# Reading a nanobody interface with UPF0102 protein AUR63_03510

The target is UPF0102 protein AUR63_03510, from Chromatiales.

Target sequence: MRRWWPVRRRPDPEPTDRRERGQQAEALALAHLERAGLTRLETNARAGRGEIDLILRDGDTLVFVEVRARKGGALVSAAESLSTRKCAKVRETAERLIARRPEWQALYCRFDVVAVTLAANRTPEIQWLPDAF

Starting nanobody, numbered sequentially along its chain: QVQLQESGGGLVQAGGSLRLSCAASGSTDSDTLSGWYRQAPGKQRELLASIQVSGSTIYADSVKDRFTISRDNAKNTVYLQINSLKPEDTAVYYCNSLTVDDDDELTLYWGQGTQVTVSS

This is the structural model for those sequences.
Amino acid sequence: MRRWWPVRRRPDPEPTDRRERGQQAEALALAHLERAGLTRLETNARAGRGEIDLILRDGDTLVFVEVRARKGGALVSAAESLSTRKCAKVRETAERLIARRPEWQALYCRFDVVAVTLAANRTPEIQWLPDAF
Amino acid sequence: QVQLQESGGGLVQAGGSLRLSCAASGSTDSDTLSGWYRQAPGKQRELLASIQVSGSTIYADSVKDRFTISRDNAKNTVYLQINSLKPEDTAVYYCNSLTVDDDDELTLYWGQGTQVTVSS
Repeated sequence: MRRWWPVRRRPDPEPTDRRERGQQAEALALAHLERAGLTRLETNARAGRGEIDLILRDGDTLVFVEVRARKGGALVSAAESLSTRKCAKVRETAERLIARRPEWQALYCRFDVVAVTLAANRTPEIQWLPDAF
Repeated sequence: QVQLQESGGGLVQAGGSLRLSCAASGSTDSDTLSGWYRQAPGKQRELLASIQVSGSTIYADSVKDRFTISRDNAKNTVYLQINSLKPEDTAVYYCNSLTVDDDDELTLYWGQGTQVTVSS
């Protein structure tokens, strides 16, 4: 009697590839902001049901960063969208985090977006949009 | 859709000045943030300055003493005054605009760029 073992010949699922792009984009965004002089405080900070991708400090300002990743090669005139509901959730999450951190309560707050375009055979393109929402 | 058109670039001698303009046209509900960036050959596009519709500004440390961003909301135009130009400022200069559309989405638009060349 021959046993049949299925042979995996299918490529990996799309959801795994998307997560890897998101993690890569966050690392690239963080490095970009640190080169610009911002100081890393936290990554992937959670409060309530929300999460902040990056939290940095720029002088007297606490900077909450939303990182947007896309798989690229295309020119972008209007490719990246971010809902205002997501922005409101980020603001709400930031408020919860600040409430638990006395050292943050004396700082100004800013919400930035970093758009990262990942392309095969190319250096990733990083677009920093300070004070975006 | 929003379209952005940069102008004001060109050839200038070191120590000179230029005023770049970014005119927005098309259907927009509200502009929230505009910015100026530059890209030299072989380098990443870098932020120079940004301005909110309210007038609040942020500058890159490398240019904050020489560059000034401003906006004219009546003309839907954002300006970058670039002074004391150096050969290192040679690049394509791009503007962008972040807007809220009718579906409550933030959408980023870019212009095509304007060349600035600073000769020694």

Every structure and outcome here is a computed prediction, and none rests on a binding measurement.

## CDR3 and the target around T84

Problem: Round 1 makes two edits in the binder's CDR3, L98→I and D104→S. How does the variant compare with the starting design?

Solution: The result is a large predicted loss, so the starting design remains the current lead. There, binder L98 rests against target A132, while binder D104 touches target T84 and hydrogen-bonds to it through the backbone. The variant has no reliable modelled pose. Isoleucine branches closer to the backbone than leucine and may fit poorly, but the two edits cannot be separated here.

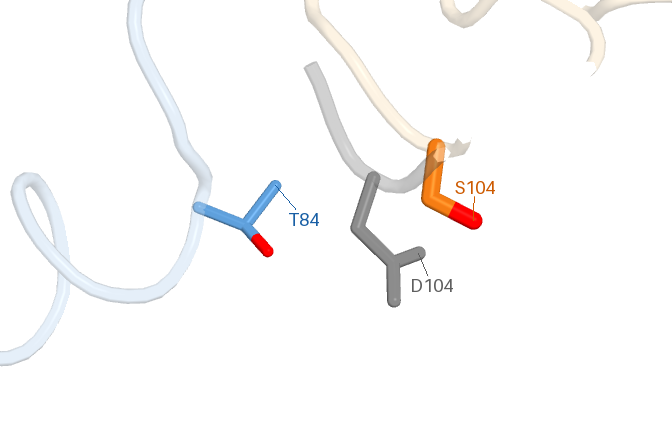
Binder D104→S near target T84, overlaid on the earlier pose, with the old side chain gray, the new one orange and target residues blue. The close-ups each come from a single predicted structure, whose polar contacts are dashed; the text goes by what most predictions agree on, which may be fewer bonds.

Problem: What happens in round 2, when binder D104→A is made alone?

Solution: The prediction is essentially unchanged, and the edit is not kept. Alanine gives up the packing against target T84 but preserves the backbone hydrogen bonding, which suggests that the acidic side chain is dispensable. Nearby, binder L106 loses contact with target C87 at no evident cost.

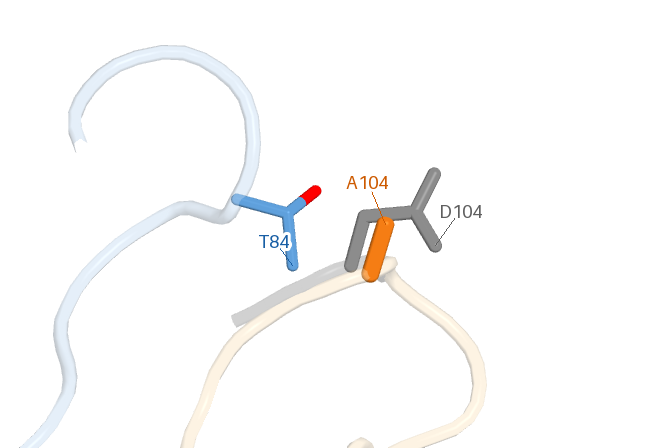
Binder D104→A beside target T84.

## The CDR2 and CDR3 side chains

Problem: Round 3 pairs S56→N with I58→P in the binder's CDR2. What follows?

Solution: A large predicted loss follows, and both edits are dropped. In the current lead, binder S56 only grazes target D131, while binder I58 lies against target R110 and P130. The variant cannot be placed with confidence. Proline removes a backbone hydrogen-bond donor and could distort the strand, although the asparagine may also contribute.

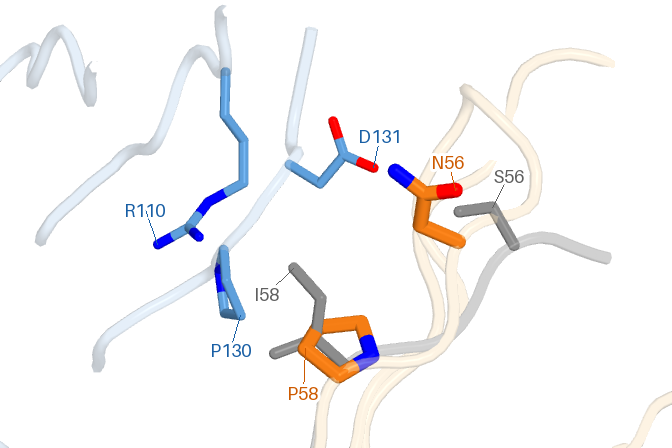
Binder I58→P and S56→N on the earlier pose, with target R110, P130 and D131.

Problem: How does the binder fare in round 4, with I58→V in CDR2 and L106→K in CDR3?

Solution: It takes a large predicted loss, and the current lead stands. Binder L106 normally pairs its backbone with target L82 and nestles against target L82 and C87. Lysine would bring a charge into that nonpolar patch, while valine shortens the side chain facing target R110 and P130. Either could explain why no dependable pose emerges.

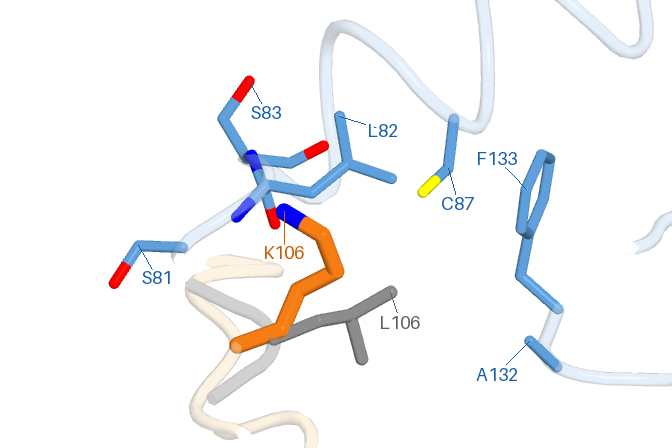
Binder L106→K on the earlier pose, among target S81, L82, S83, C87, A132 and F133.

Problem: Round 5 combines D104→N and L106→G in the binder's CDR3. What is the effect?

Solution: The pair is set aside after a large predicted loss. With the pose uncertain, the original backbone bonds to target T84 and L82 cannot be traced. Since binder position 104 tolerates alanine, glycine is the likelier cause: it removes the leucine's nonpolar surface and loosens the backbone.

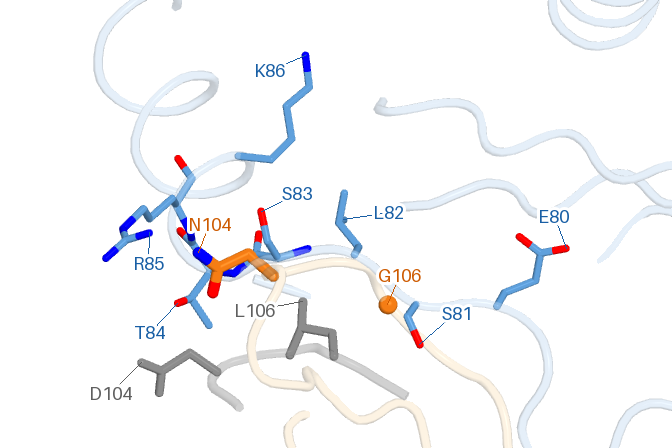
Binder L106→G and D104→N on the earlier pose, along target E80 to K86.

Problem: In round 6, the only edit is S50→D in the binder's CDR2. How does it compare?

Solution: This edit alone produces a large predicted loss and is discarded. Binder S50 just brushes target P130, and the aspartate variant has no trustworthy pose. A larger, charged group probably cannot sit beside the nonpolar proline ring without crowding or a costly loss of water. Even a position with little contact can restrict what fits.

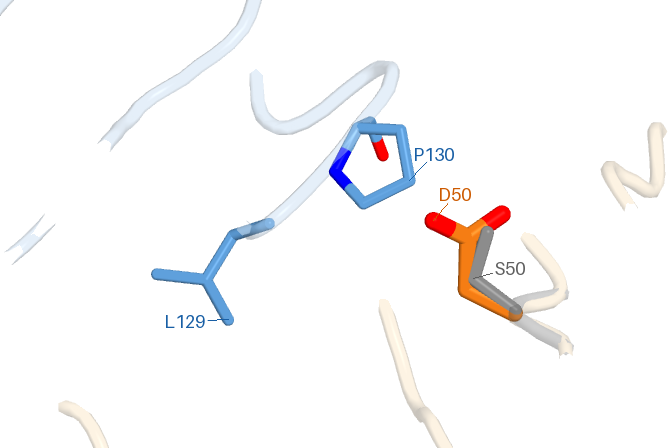
Binder S50→D on the earlier pose, near target L129 and P130.

## The surface facing target L129 to A132

Problem: What do L98→V and Y109→N, both in the binder's CDR3, do in round 7?

Solution: They bring a large predicted loss, and neither is kept. The complex becomes uncertain, so new contacts cannot be read. Valine may be too short to replace leucine against target A132. Binder Y109 has no consistent target contact, but its ring could support the loop's shape, so the cause stays open.

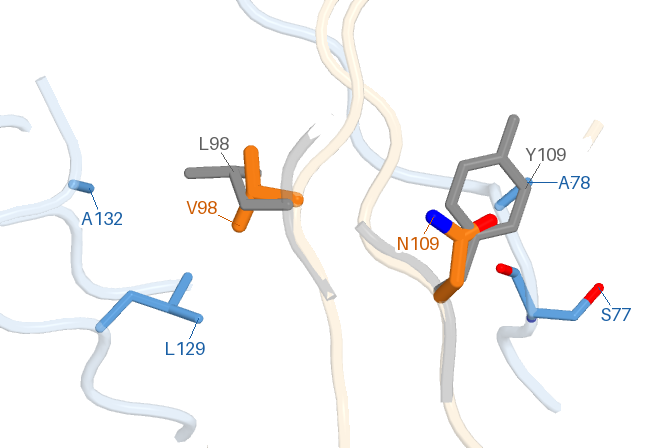
Binder L98→V and Y109→N on the earlier pose, with target S77, A78, L129 and A132.

Problem: Round 8 gives the binder L33→R in CDR1 and I58→V in CDR2. What is predicted?

Solution: The predicted loss is large, leaving the current lead in place. Binder L33 sits against target L129 and A132, whose hydrocarbon side chains offer nothing to balance an arginine's charge. That mismatch may explain the lack of a credible pose. However, the valine opposite target R110 and P130 is never tested alone and may share the blame.

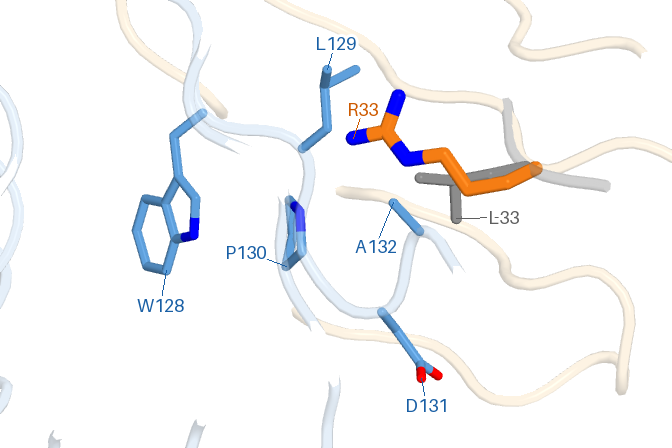
Binder L33→R on the earlier pose, facing target W128 to A132.

Problem: What comes of round 9, which joins S50→D to I58→N in the binder's CDR2?

Solution: A large predicted loss rules the pair out. No reliable pose is found, as with S50→D alone. Asparagine might also weaken the packing that isoleucine provides against target R110 and P130, but the aspartate is enough to account for the result.

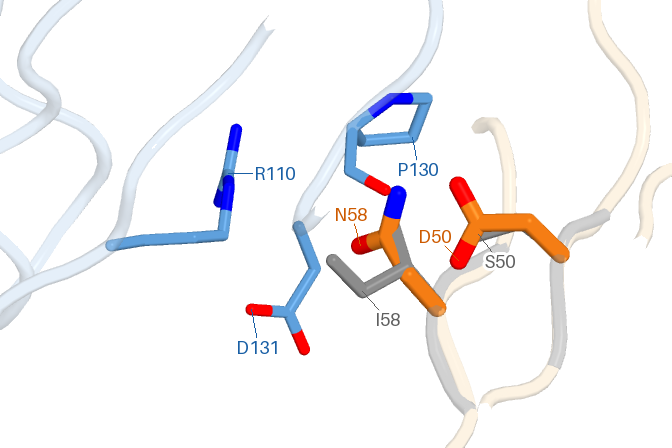
Binder I58→N and S50→D on the earlier pose, with target R110, P130 and D131.

Problem: Round 10 edits both ends of the binder's CDR3, with N96→H and Y109→K. How does the design respond?

Solution: It shows a large predicted loss, and the edits are dropped. Binder N96 only skims target L129, binder Y109 has no lasting target contact, and the variant's placement is unclear. The contacts do not explain this outcome, though a change in the loop's shape is possible.

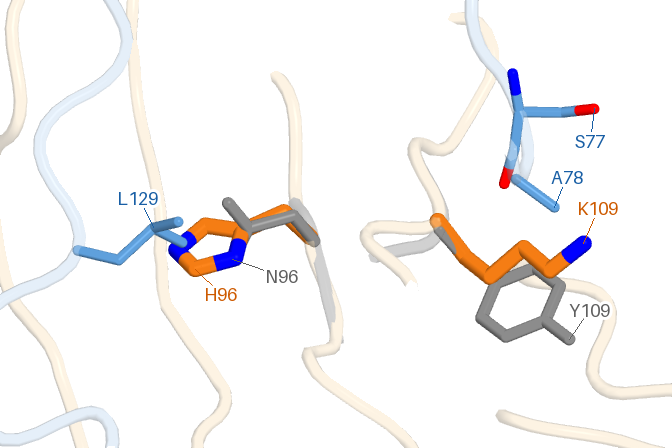
Binder N96→H and Y109→K on the earlier pose, near target S77, A78 and L129.

Problem: What does L33→F in the binder's CDR1 do in round 11?

Solution: It gives a predicted gain, and this variant becomes the current lead. Phenylalanine keeps the leucine's contacts with target L129 and A132 and also reaches target P130. The broader ring plausibly covers this nonpolar patch more fully. The gain comes even though binder Q52 loses its hydrogen bond to the target D131 side chain and binder L106 loses contact with target C87.

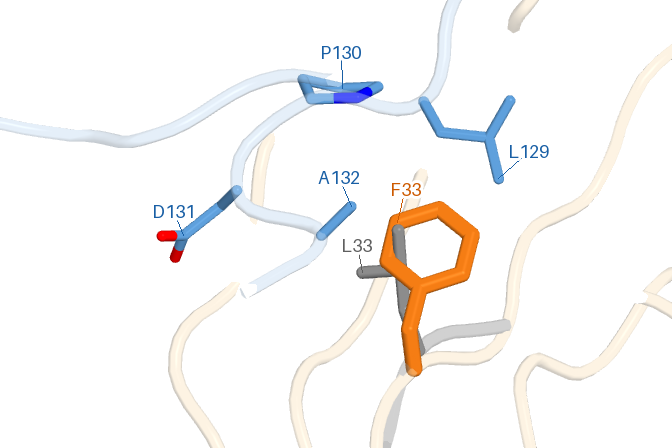
Binder L33→F with target L129, P130, D131 and A132.

Problem: Round 12 adds S56→R in CDR2 to the binder now carrying F33. What results?

Solution: There is no appreciable predicted change, so S56 stays. Where serine hardly reaches target D131, arginine forms a salt bridge. Binder Q52 also regains its hydrogen bond to that side chain, and binder I58 settles against it. The added contacts bring no net benefit, perhaps because stripping water from the charges offsets their attraction.

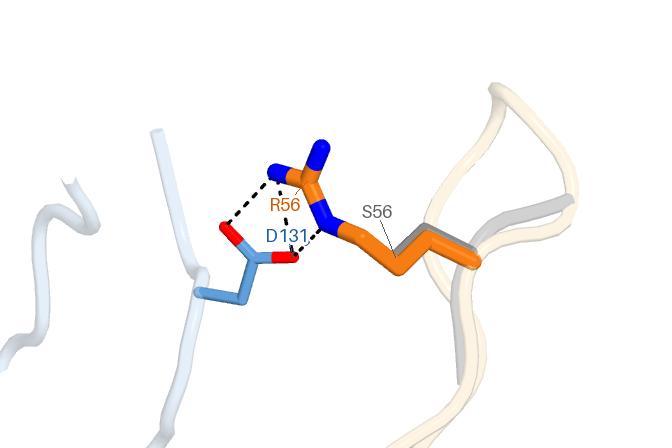
Binder S56→R beside target D131.

Problem: In round 13, L98→A is made in the binder's CDR3. How does it fare?

Solution: The predicted loss is large, and leucine is retained. Binder L98 leans on target A132, whereas the alanine variant has no well-defined pose. This round isolates the position and suggests that leucine's bulk and reach matter, a reading consistent with the paired isoleucine and valine edits.

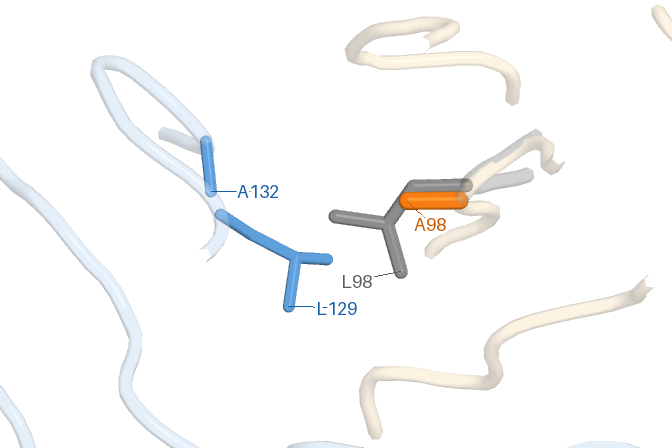
Binder L98→A on the earlier pose, with target L129 and A132.

## CDR2 and the acidic stretch of CDR3

Problem: Round 14 makes Q52→N together with S56→R in the binder's CDR2. What is the outcome?

Solution: A predicted gain carries both edits into the current lead. Binder Q52 lies against target D131 and hydrogen-bonds to its backbone, whereas the shorter N52 bonds to its side chain. Binder R56 replaces serine's faint contact with a salt bridge to the same aspartate, and binder T32 gains a hydrogen bond to the backbone of target A132. Since S56→R alone is neutral, Q52→N appears to matter, either by itself or in cooperation with the arginine.

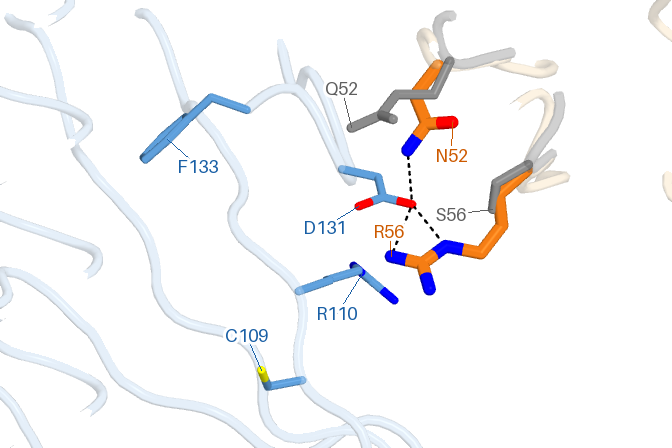
Binder Q52→N and S56→R with target C109, R110, D131 and F133.

Problem: How do the binder edits S50→G in CDR2 and D101→V in CDR3 compare in round 15?

Solution: The prediction stays about level, and neither edit is adopted. Glycine gives up serine's marginal contact with target P130, while binder position 101 has no persistent target contact as either residue. Read alongside round 6, this suggests that position 50 accepts a small, neutral residue more readily than an acidic one.

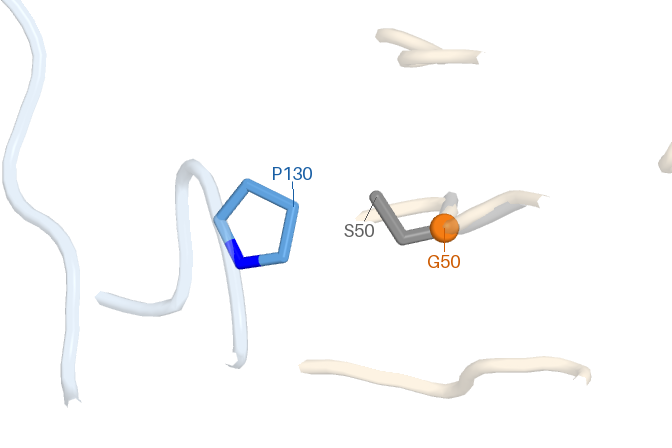
Binder S50→G beside target P130.

Problem: Round 16 introduces D103→L and E105→M in the binder's CDR3. What happens?

Solution: The pair yields a predicted gain and joins the current lead. Binder E105 touches target S83 and hydrogen-bonds to its backbone. Methionine gives up that bond but lies along target S81, L82 and S83, where a flexible, nonpolar chain may fit better. Binder position 103 makes no stable target contact before or after, yet removing its charge could also help, so neither edit earns sole credit.

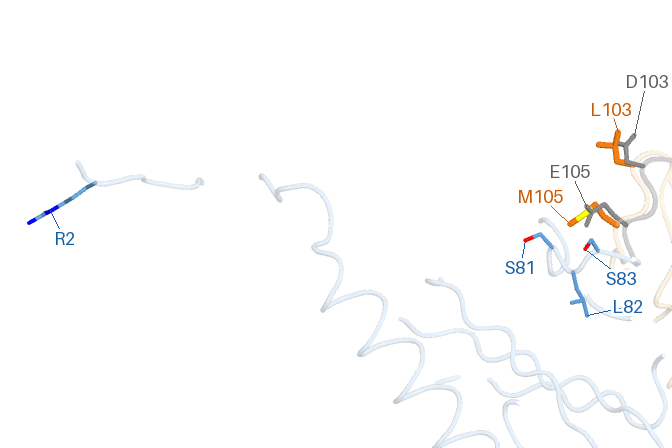
Binder E105→M and D103→L with target R2, S81, L82 and S83.

## The interface as a whole

The best design carries L33→F, Q52→N, S56→R, D103→L and E105→M. It shows a large predicted gain over the start, and its interface is modelled with confidence.

Final sequence: QVQLQESGGGLVQAGGSLRLSCAASGSTDSDTFSGWYRQAPGKQRELLASINVSGRTIYADSVKDRFTISRDNAKNTVYLQINSLKPEDTAVYYCNSLTVDDLDMLTLYWGQGTQVTVSS

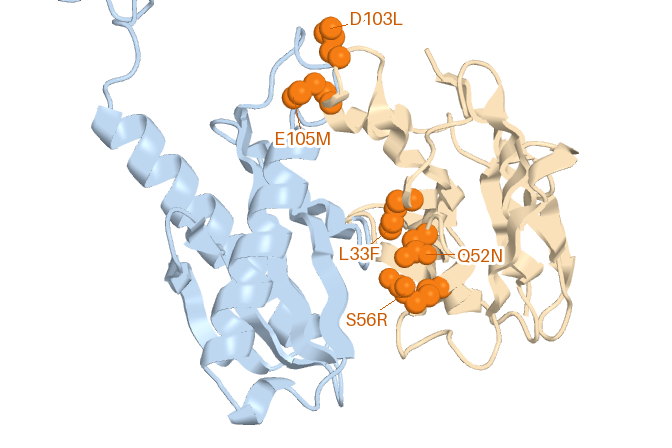
The whole final complex, with the target pale blue, the binder pale orange and side chains that differ from the start as orange spheres.

The predictions favor nonpolar cover for target L129, P130 and A132, supplied by an aromatic ring at binder position 33 and leucine at 98, alongside binder L47, I58 and L108. Target D131 is best met by binder N52 and R56 together, a short amide beside a positive charge. Binder Y37, Q44 and W110 contact target W128, P124 and Q127 respectively, though no round tests them.

Along target S81 to T84, the favored design has backbone pairing from binder positions 104 and 106, with methionine at 105 and leucine at 106. Binder position 104 does not appear to need its charge.

The predictions argue most directly against aspartate at binder position 50 and alanine at 98. Paired edits give weaker grounds for avoiding charge at binder positions 33 and 106, glycine at 106, proline at 58, and polar replacements for binder Y109.